Mutations in a minibinder against a peptidase from Aurantimonas aggregata

Target peptidase sequence: MVGADPDRVVATARSWRGTPYHDHASLKGVGCDCLGLARGIWREVVGPEPFPIPPYSRDWGETGPREVLAEGVRRMMPEITASEAGPGALVLFRMKPRAITKHVGILTGNDTFLHAYERLGVVEEPLAHAWRRRIAFAFLFPQR

Starting binder sequence: MSIKSLLKKAKELIKKIPNEKHKKRFEEAAKSFDKKAKKQGFSKEQKKEYLKSLISIAEEKIKQ

In silico complex, binder last:
């Protein structure tokens, strides 16, 4: 419903551009993965992360059809529909049919998004139809 | 390990990173840690997690 200032979220997300990709990391300029990017934006815009994040020792992607990432985000962030998502929204992409969603992005403009992508690091890309149609879940960063 | 010991270990490892562009980014991350931790309200556990991650990535850059 009401979220953090979209302009602040977008500016923060863009400040992560060029961070190299590194699995399980959330260190601006040093390394992050797609969830780590979202975690970094959270710390800058919203505040301390509400739960301690254990080392990435749990492999939620190996078991069942359960949307463990989306369920976790839903506990912390207001959910909106994909069609409602605009600049500043956090989106989860379904990369393959029937796959659980694991890929995270932040919408930065009407037709752009920012994400951490293996080999490219944190980049801002056009939200072309191929990406837009894959948005399965969307959320707002909450106010402080 | 204490937060001060982790930060000291990170700084020592960063000196060993062969690629100068990588080294500079890691040096800046270590140098700015206290200010970032204060500004973003890191808990004790979050400080440790951040520094352990910095150490782990630095170790990989030394080997690569």
């Amino acid at each position: 419903m009401v979220g953090a200032d979209p302009d602040r979220v977008v500016a923060t997300a863009r400040s992560w551009r060029g961070t190299p990709y590194h699995d399980h990391a959330s260190l601006k300029g040093v390394g992050c993965d797609c969830l780590g990017l979202a975690r970094g934006i959270w710390r800058e815009v919203v505040g301390p992360e509400p739960f301690p994040i254990p080392p990435y020792s749990r492999d939620w992607g190996e078991t069942g059809p359960r949307e463990v990432l989306a369920e976790g985000v839903r506990r912390m962030m207001p959910e909106i529909t994909a069609s409602e998502a605009g600049p500043g929204a956090l989106v989860l992409f379904r990369m393959k049919p029937r796959a659980i969603t694991k890929h995270v992005g932040i919408l930065t403009g009407n037709d752009t998004f920012l994400h951490a992508y293996e080999r490219l690091g944190v980049v801002e890309e056009p939200l072309a139809h191929a990406w837009r149609r894959r948005i399965a879940f969307a959320f707002l960063f909450p106010q402080r | 390990m204490s937060i001060k010991s982790l930060l000291k270990k990170a700084k020592e490892l960063i000196k060993k990173i062969p690629n100068e562009k990588h080294k500079k980014r890691f040096e800046e991350a270590a140098k700015s840690f206290d200010k970032k931790a204060k500004k973003q309200g890191f808990s004790k556990e979050q400080k440790k997690e951040y520094l352990k991650s910095l150490i782990s990535i630095a170790e990989e850059k030394i080997k690569q």

All structures and outcomes described here were predicted by computation, and none was measured in an experiment.

Variant 1. E60K scored below the starting design, which remained the running best. E60, in the binder's third helix, formed a hydrogen bond with target H22, and the lysine formed one too. The bond alone therefore did not explain the difference, and the reversal from negative to positive charge may have been the cost.

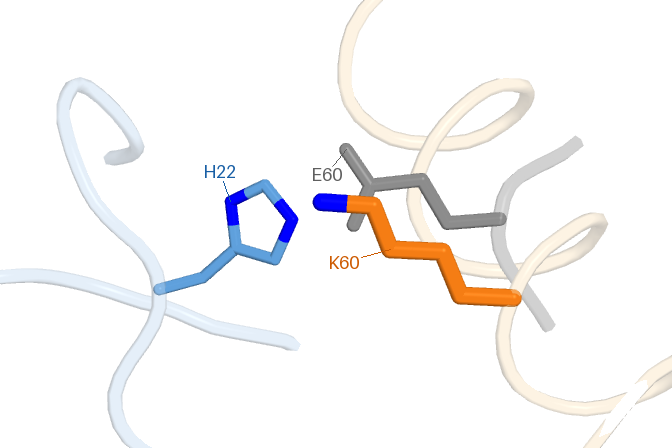
E60K beside target H22, with the old side chain in gray, the new one in orange and target residues in blue. The close-ups each come from a single predicted structure, whose polar contacts are dashed; the text goes by what most predictions agree on, which may be fewer bonds.

Variant 2. Y50R also scored below the starting design. The tyrosine, in helix 3, lay against target L27. The arginine kept that contact and added a hydrogen bond to the backbone of target S26, but brought its positive charge near target R43. Elsewhere, binder R25 gained contacts with target G18 and G29, while binder L54 lost its contact with L27. Poorer nonpolar packing around L27, perhaps with some charge repulsion, may have outweighed the new bonds.

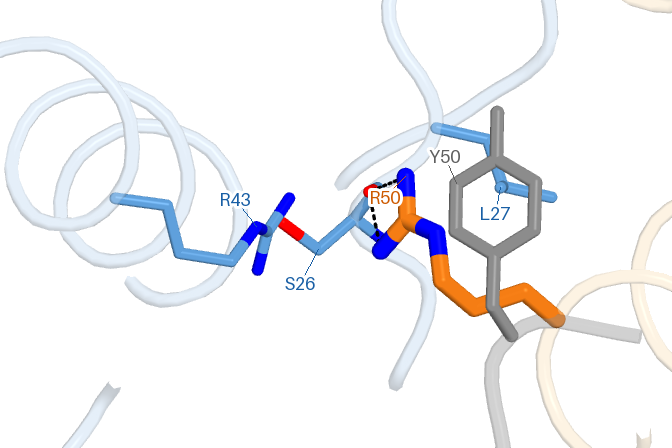
Y50R with target S26, L27 and R43.

Variant 3. With L54E, the design fell far below the running best. The leucine, in helix 3, touched both L27 and V30 of the target, whereas the variant could not be placed reliably on the target at all. A carboxylate is costly to remove from water, and these two hydrophobic side chains probably offered it nothing in return.

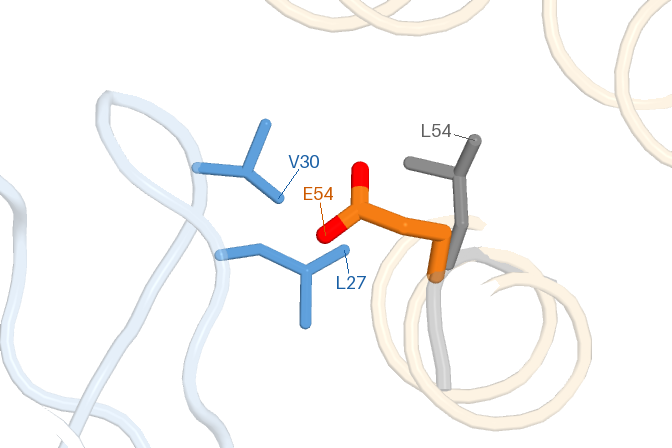
L54E overlaid on the earlier design's pose, with target L27 and V30.

Variant 4. I57L scored far below the running best. The isoleucine, in helix 3, rested against target H22 and V30; the leucine kept both and also reached target A25. The contacts did not account for the drop. Since the two residues differ only in where they branch, the site may have been sensitive to side-chain shape.

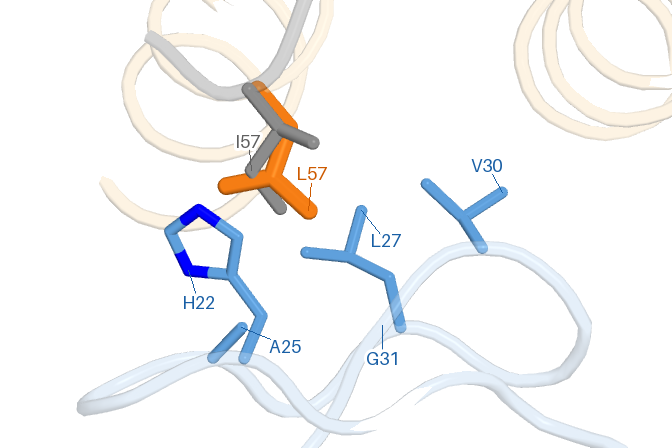
I57L among target H22, A25, L27, V30 and G31.

Variant 5. The binder mutation H22M scored above the starting design and became the running best. This histidine in helix 2, distinct from the target's H22, had made no consistent contact with the target, and the methionine only grazed target P20. Nearby, binder R25, already bonded to the backbone of target G29, gained a hydrogen bond to the G18 backbone and settled against G29. The benefit may thus have been indirect, although the same R25 contacts had not been enough to lift Y50R.

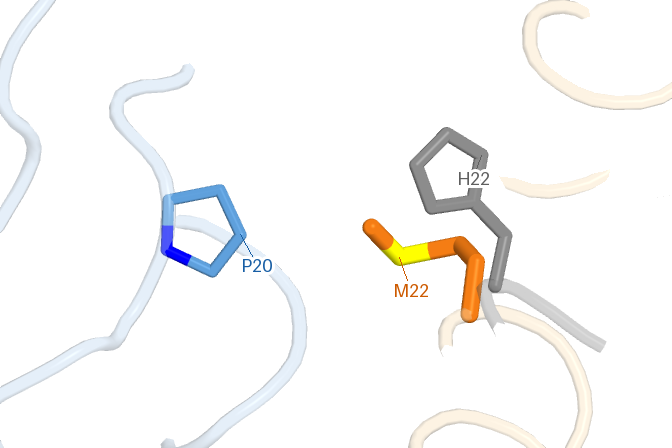
Binder mutation H22M near target P20.

Variant 6. Q40F, made with H22M in place, scored far below the running best. The glutamine, in helix 2, both lay against target R43 and formed a hydrogen bond with it. The phenylalanine touched R43 and E44 of the target but could not make that bond. A large nonpolar ring was probably a poor match for these two charged helix residues.

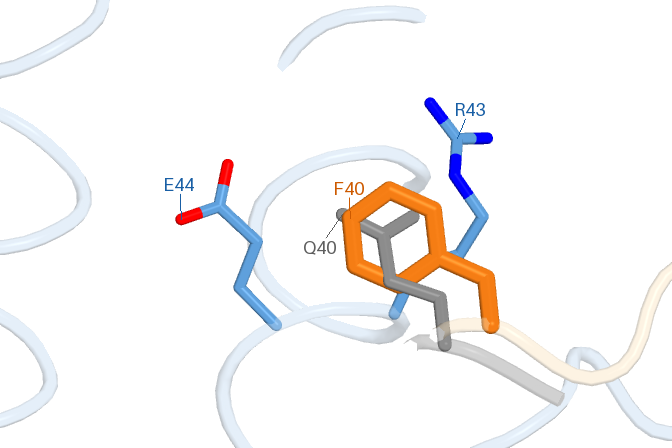
Q40F with target R43 and E44.

Variant 7. K4E scored about level with the running best and was not carried forward. Neither the lysine nor the glutamate at this position in helix 1 made a persistent contact with the target, which probably explained why the charge reversal mattered so little.

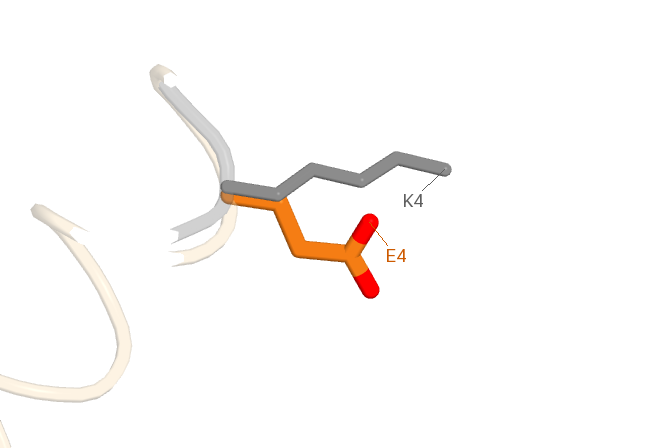
K4E, with no target residue near enough to be shown.

Variant 8. I57Y scored far below the running best. Where the isoleucine had fitted against target H22 and V30, the tyrosine left the complex without a dependable predicted arrangement. Its larger ring and polar hydroxyl may have been hard to accommodate, consistent with the sensitivity to shape suggested by I57L.

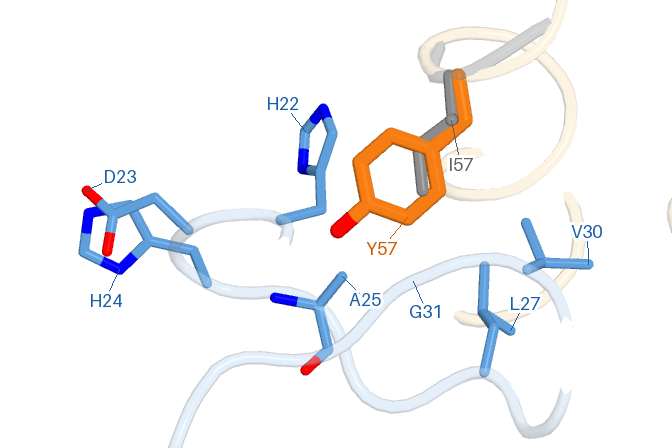
I57Y overlaid on the earlier design's pose, with target H22, D23, H24, A25, L27, V30 and G31.

Variant 9. N19D made no appreciable difference, and the running best stayed as it was. The residue sat in a binder loop and had no lasting contact with the target as either asparagine or aspartate. The added negative charge apparently had little to act on.

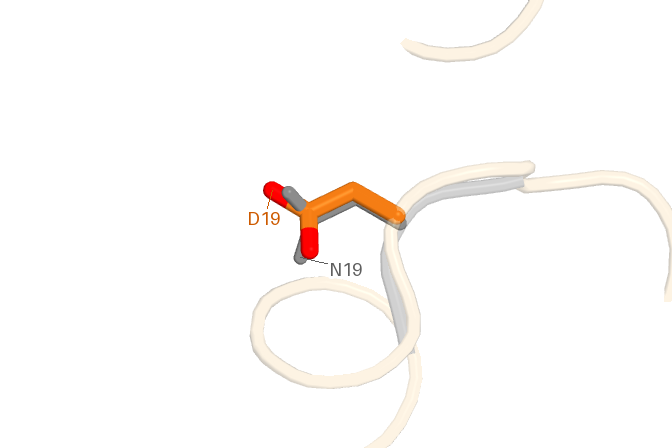
N19D, with no target residue within drawing range.

Variant 10. F26Y came in far below the running best. The phenylalanine, in helix 2, pressed against target V30, and with tyrosine no trustworthy placement of the binder emerged. The only addition was a hydroxyl, which suggested that the ring occupied a tight nonpolar space lacking room or a hydrogen-bond partner for it.

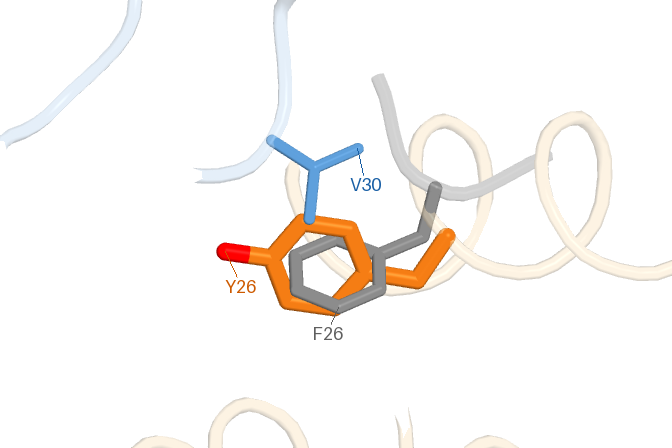
F26Y beside target V30.

Variant 11. E60P scored below the running best. The glutamate's hydrogen bond to target H22 disappeared, and the proline made no regular contact in its place. Proline also lacks the backbone amide hydrogen that holds a helix together, so it may have disturbed the end of helix 3.

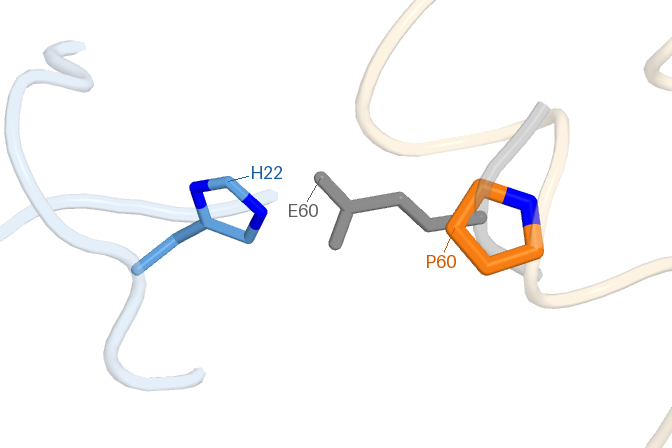
E60P beside target H22.

Variant 12. F42Y scored below the running best as well. The phenylalanine, in the loop between binder helices 2 and 3, lay against target R43, and so did the tyrosine. The hydroxyl brought no new bond to the target, and the unchanged contacts left the decline unexplained.

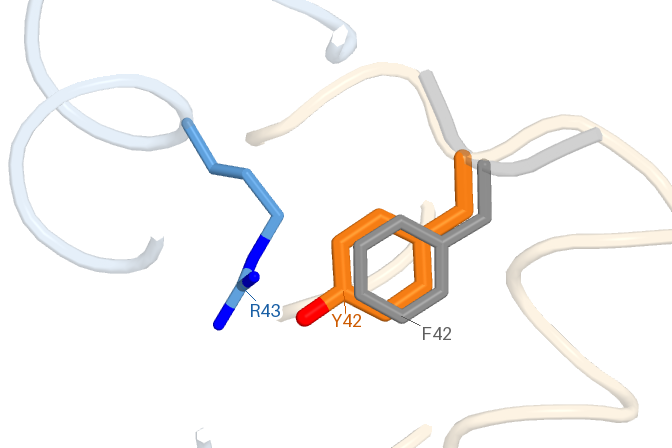
F42Y beside target R43.

Variant 13. E60K, this time combined with the H22M already present, scored far below the running best. Unlike in variant 1, the lysine failed to keep the glutamate's hydrogen bond to target H22 or any other stable contact. Proline had lost the same bond at less cost, so the positive charge may have carried a penalty of its own.

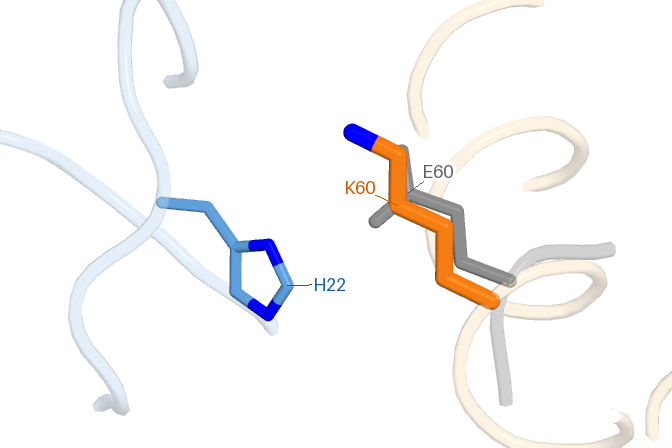
E60K in the H22M background, beside target H22.

Variant 14. R25T scored below the running best. From helix 2, the arginine formed hydrogen bonds to the backbones of target G18 and G29 and also lay against G29. The threonine kept the G29 contact but neither bond. Glycine has no side chain to shield its backbone, and a long side chain with several hydrogen-bond donors was probably well suited to bridging the two sites.

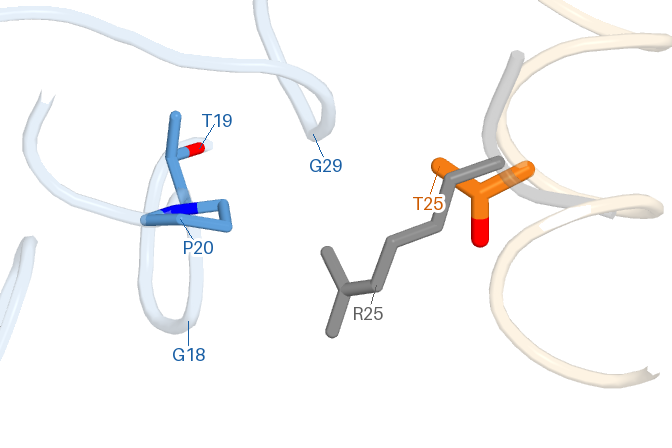
R25T with target G18, T19, P20 and G29.

Variant 15. S53W put the design far below the running best. The small serine, in helix 3, sat against target L27, whereas the tryptophan variant had no well-defined position on the target. Although tryptophan can pair well with leucine, there was probably too little space for it where the helix met this target loop.

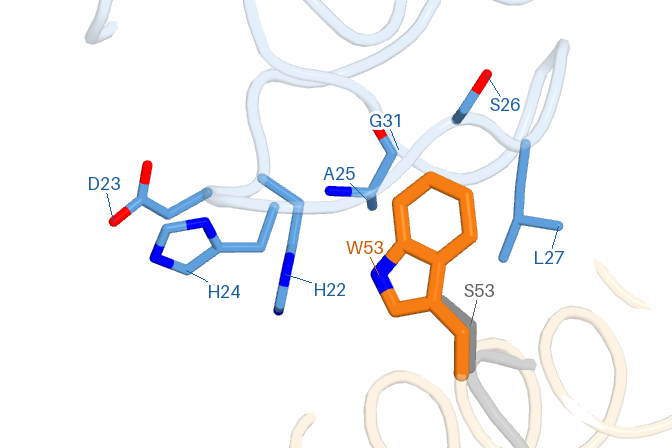
S53W overlaid on the earlier design's pose, with target H22, D23, H24, A25, S26, L27 and G31.

Variant 16. I57L, now in the H22M background, scored below the running best. As before, the leucine retained the isoleucine's contacts with target H22 and V30 and added A25, but here binder R25 no longer rested against target G29. The drop was smaller than in variant 4, and both results suggested that isoleucine's shape fitted better despite touching fewer residues.

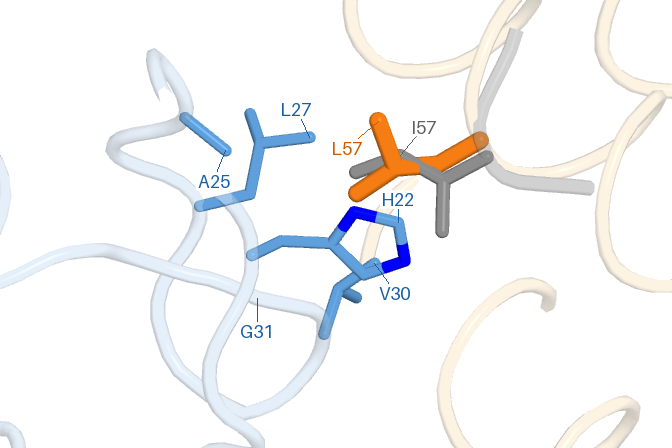
I57L in the H22M background, among target H22, A25, L27, V30 and G31.

Variant 17. R25M scored far below the running best. The arginine had bonded to the backbones of target G18 and G29, and with methionine the predicted docking became uncertain. Methionine is long and flexible but has no side-chain hydrogen-bond donor, so reach alone was apparently insufficient.

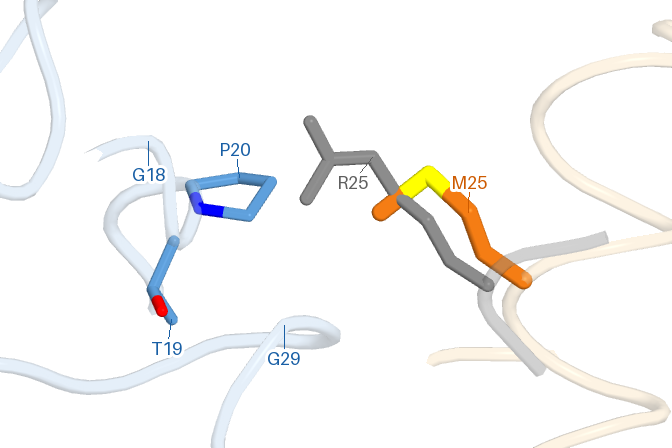
R25M with target G18, T19, P20 and G29.

Variant 18. R25V likewise landed far below the running best. The valine still touched target G29, but both of the arginine's backbone hydrogen bonds were gone. Threonine, similar in size and with the same contact, had cost less, which hinted that this position favored polarity even without those bonds.

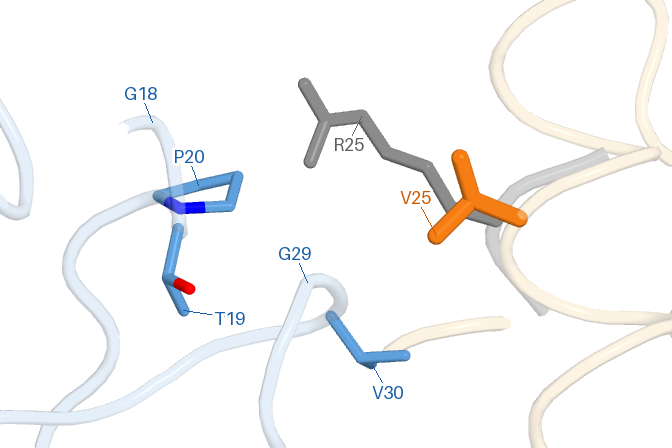
R25V with target G18, T19, P20, G29 and V30.

Variant 19. Q46R scored far above the running best and replaced it. The glutamine, in helix 3, had only brushed target E49. The arginine formed a hydrogen bond to the backbone of target S26 and lay against target R43. There were apparent costs: its charge sat near target R39 and R43, binder E49 came close to the like-charged target E49, and binder Q40 lost its hydrogen bond to R43. The new bond and packing presumably outweighed these. Y50R had also reached S26 and approached R43, but Q46R may have differed by leaving Y50 and L54 in place against target L27.

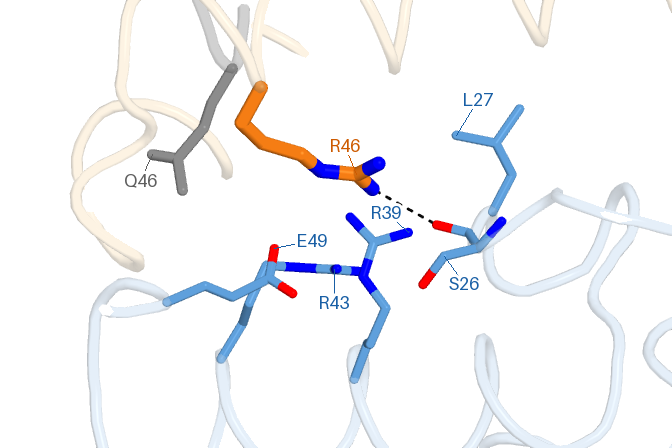
Q46R with target S26, L27, R39, R43 and E49.

The best design overall carried H22M+Q46R. It scored far above the starting design, and its interface was predicted with confidence.

Final binder sequence: MSIKSLLKKAKELIKKIPNEKMKKRFEEAAKSFDKKAKKQGFSKERKKEYLKSLISIAEEKIKQ

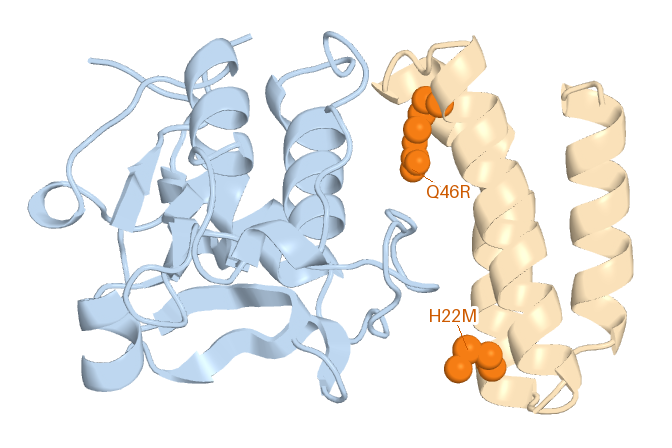
The final complex, with the target in pale blue, the binder in pale orange and the side chains that differ from the start as orange spheres.

For this target, the predictions favored a closely fitted, largely nonpolar surface over the loop residues L27 and V30. Binder F26, Y50, S53, L54 and I57 supplied it, and every substitution tried among them scored lower. The preferred side chains were an aromatic ring without a hydroxyl at 26, tyrosine over arginine at 50, a small residue at 53, a hydrophobic one at 54, and isoleucine rather than leucine or tyrosine at 57.

Around this patch, the predictions favored arginines that reached the target's loop backbone: R25 to G18 and G29, and R46 to S26. They also preferred glutamate at binder position 60 facing target H22, methionine over histidine at 22, and glutamine at 40 and phenylalanine at 42 near target R43. Binder E49 kept a salt bridge with target R39 but was never varied, while the single changes at binder positions 4 and 19 were neutral. The changes to avoid, by these predictions, were added charge or bulk in the nonpolar patch, loss of the hydrogen-bond donors at 25, phenylalanine at 40, and lysine or proline at 60.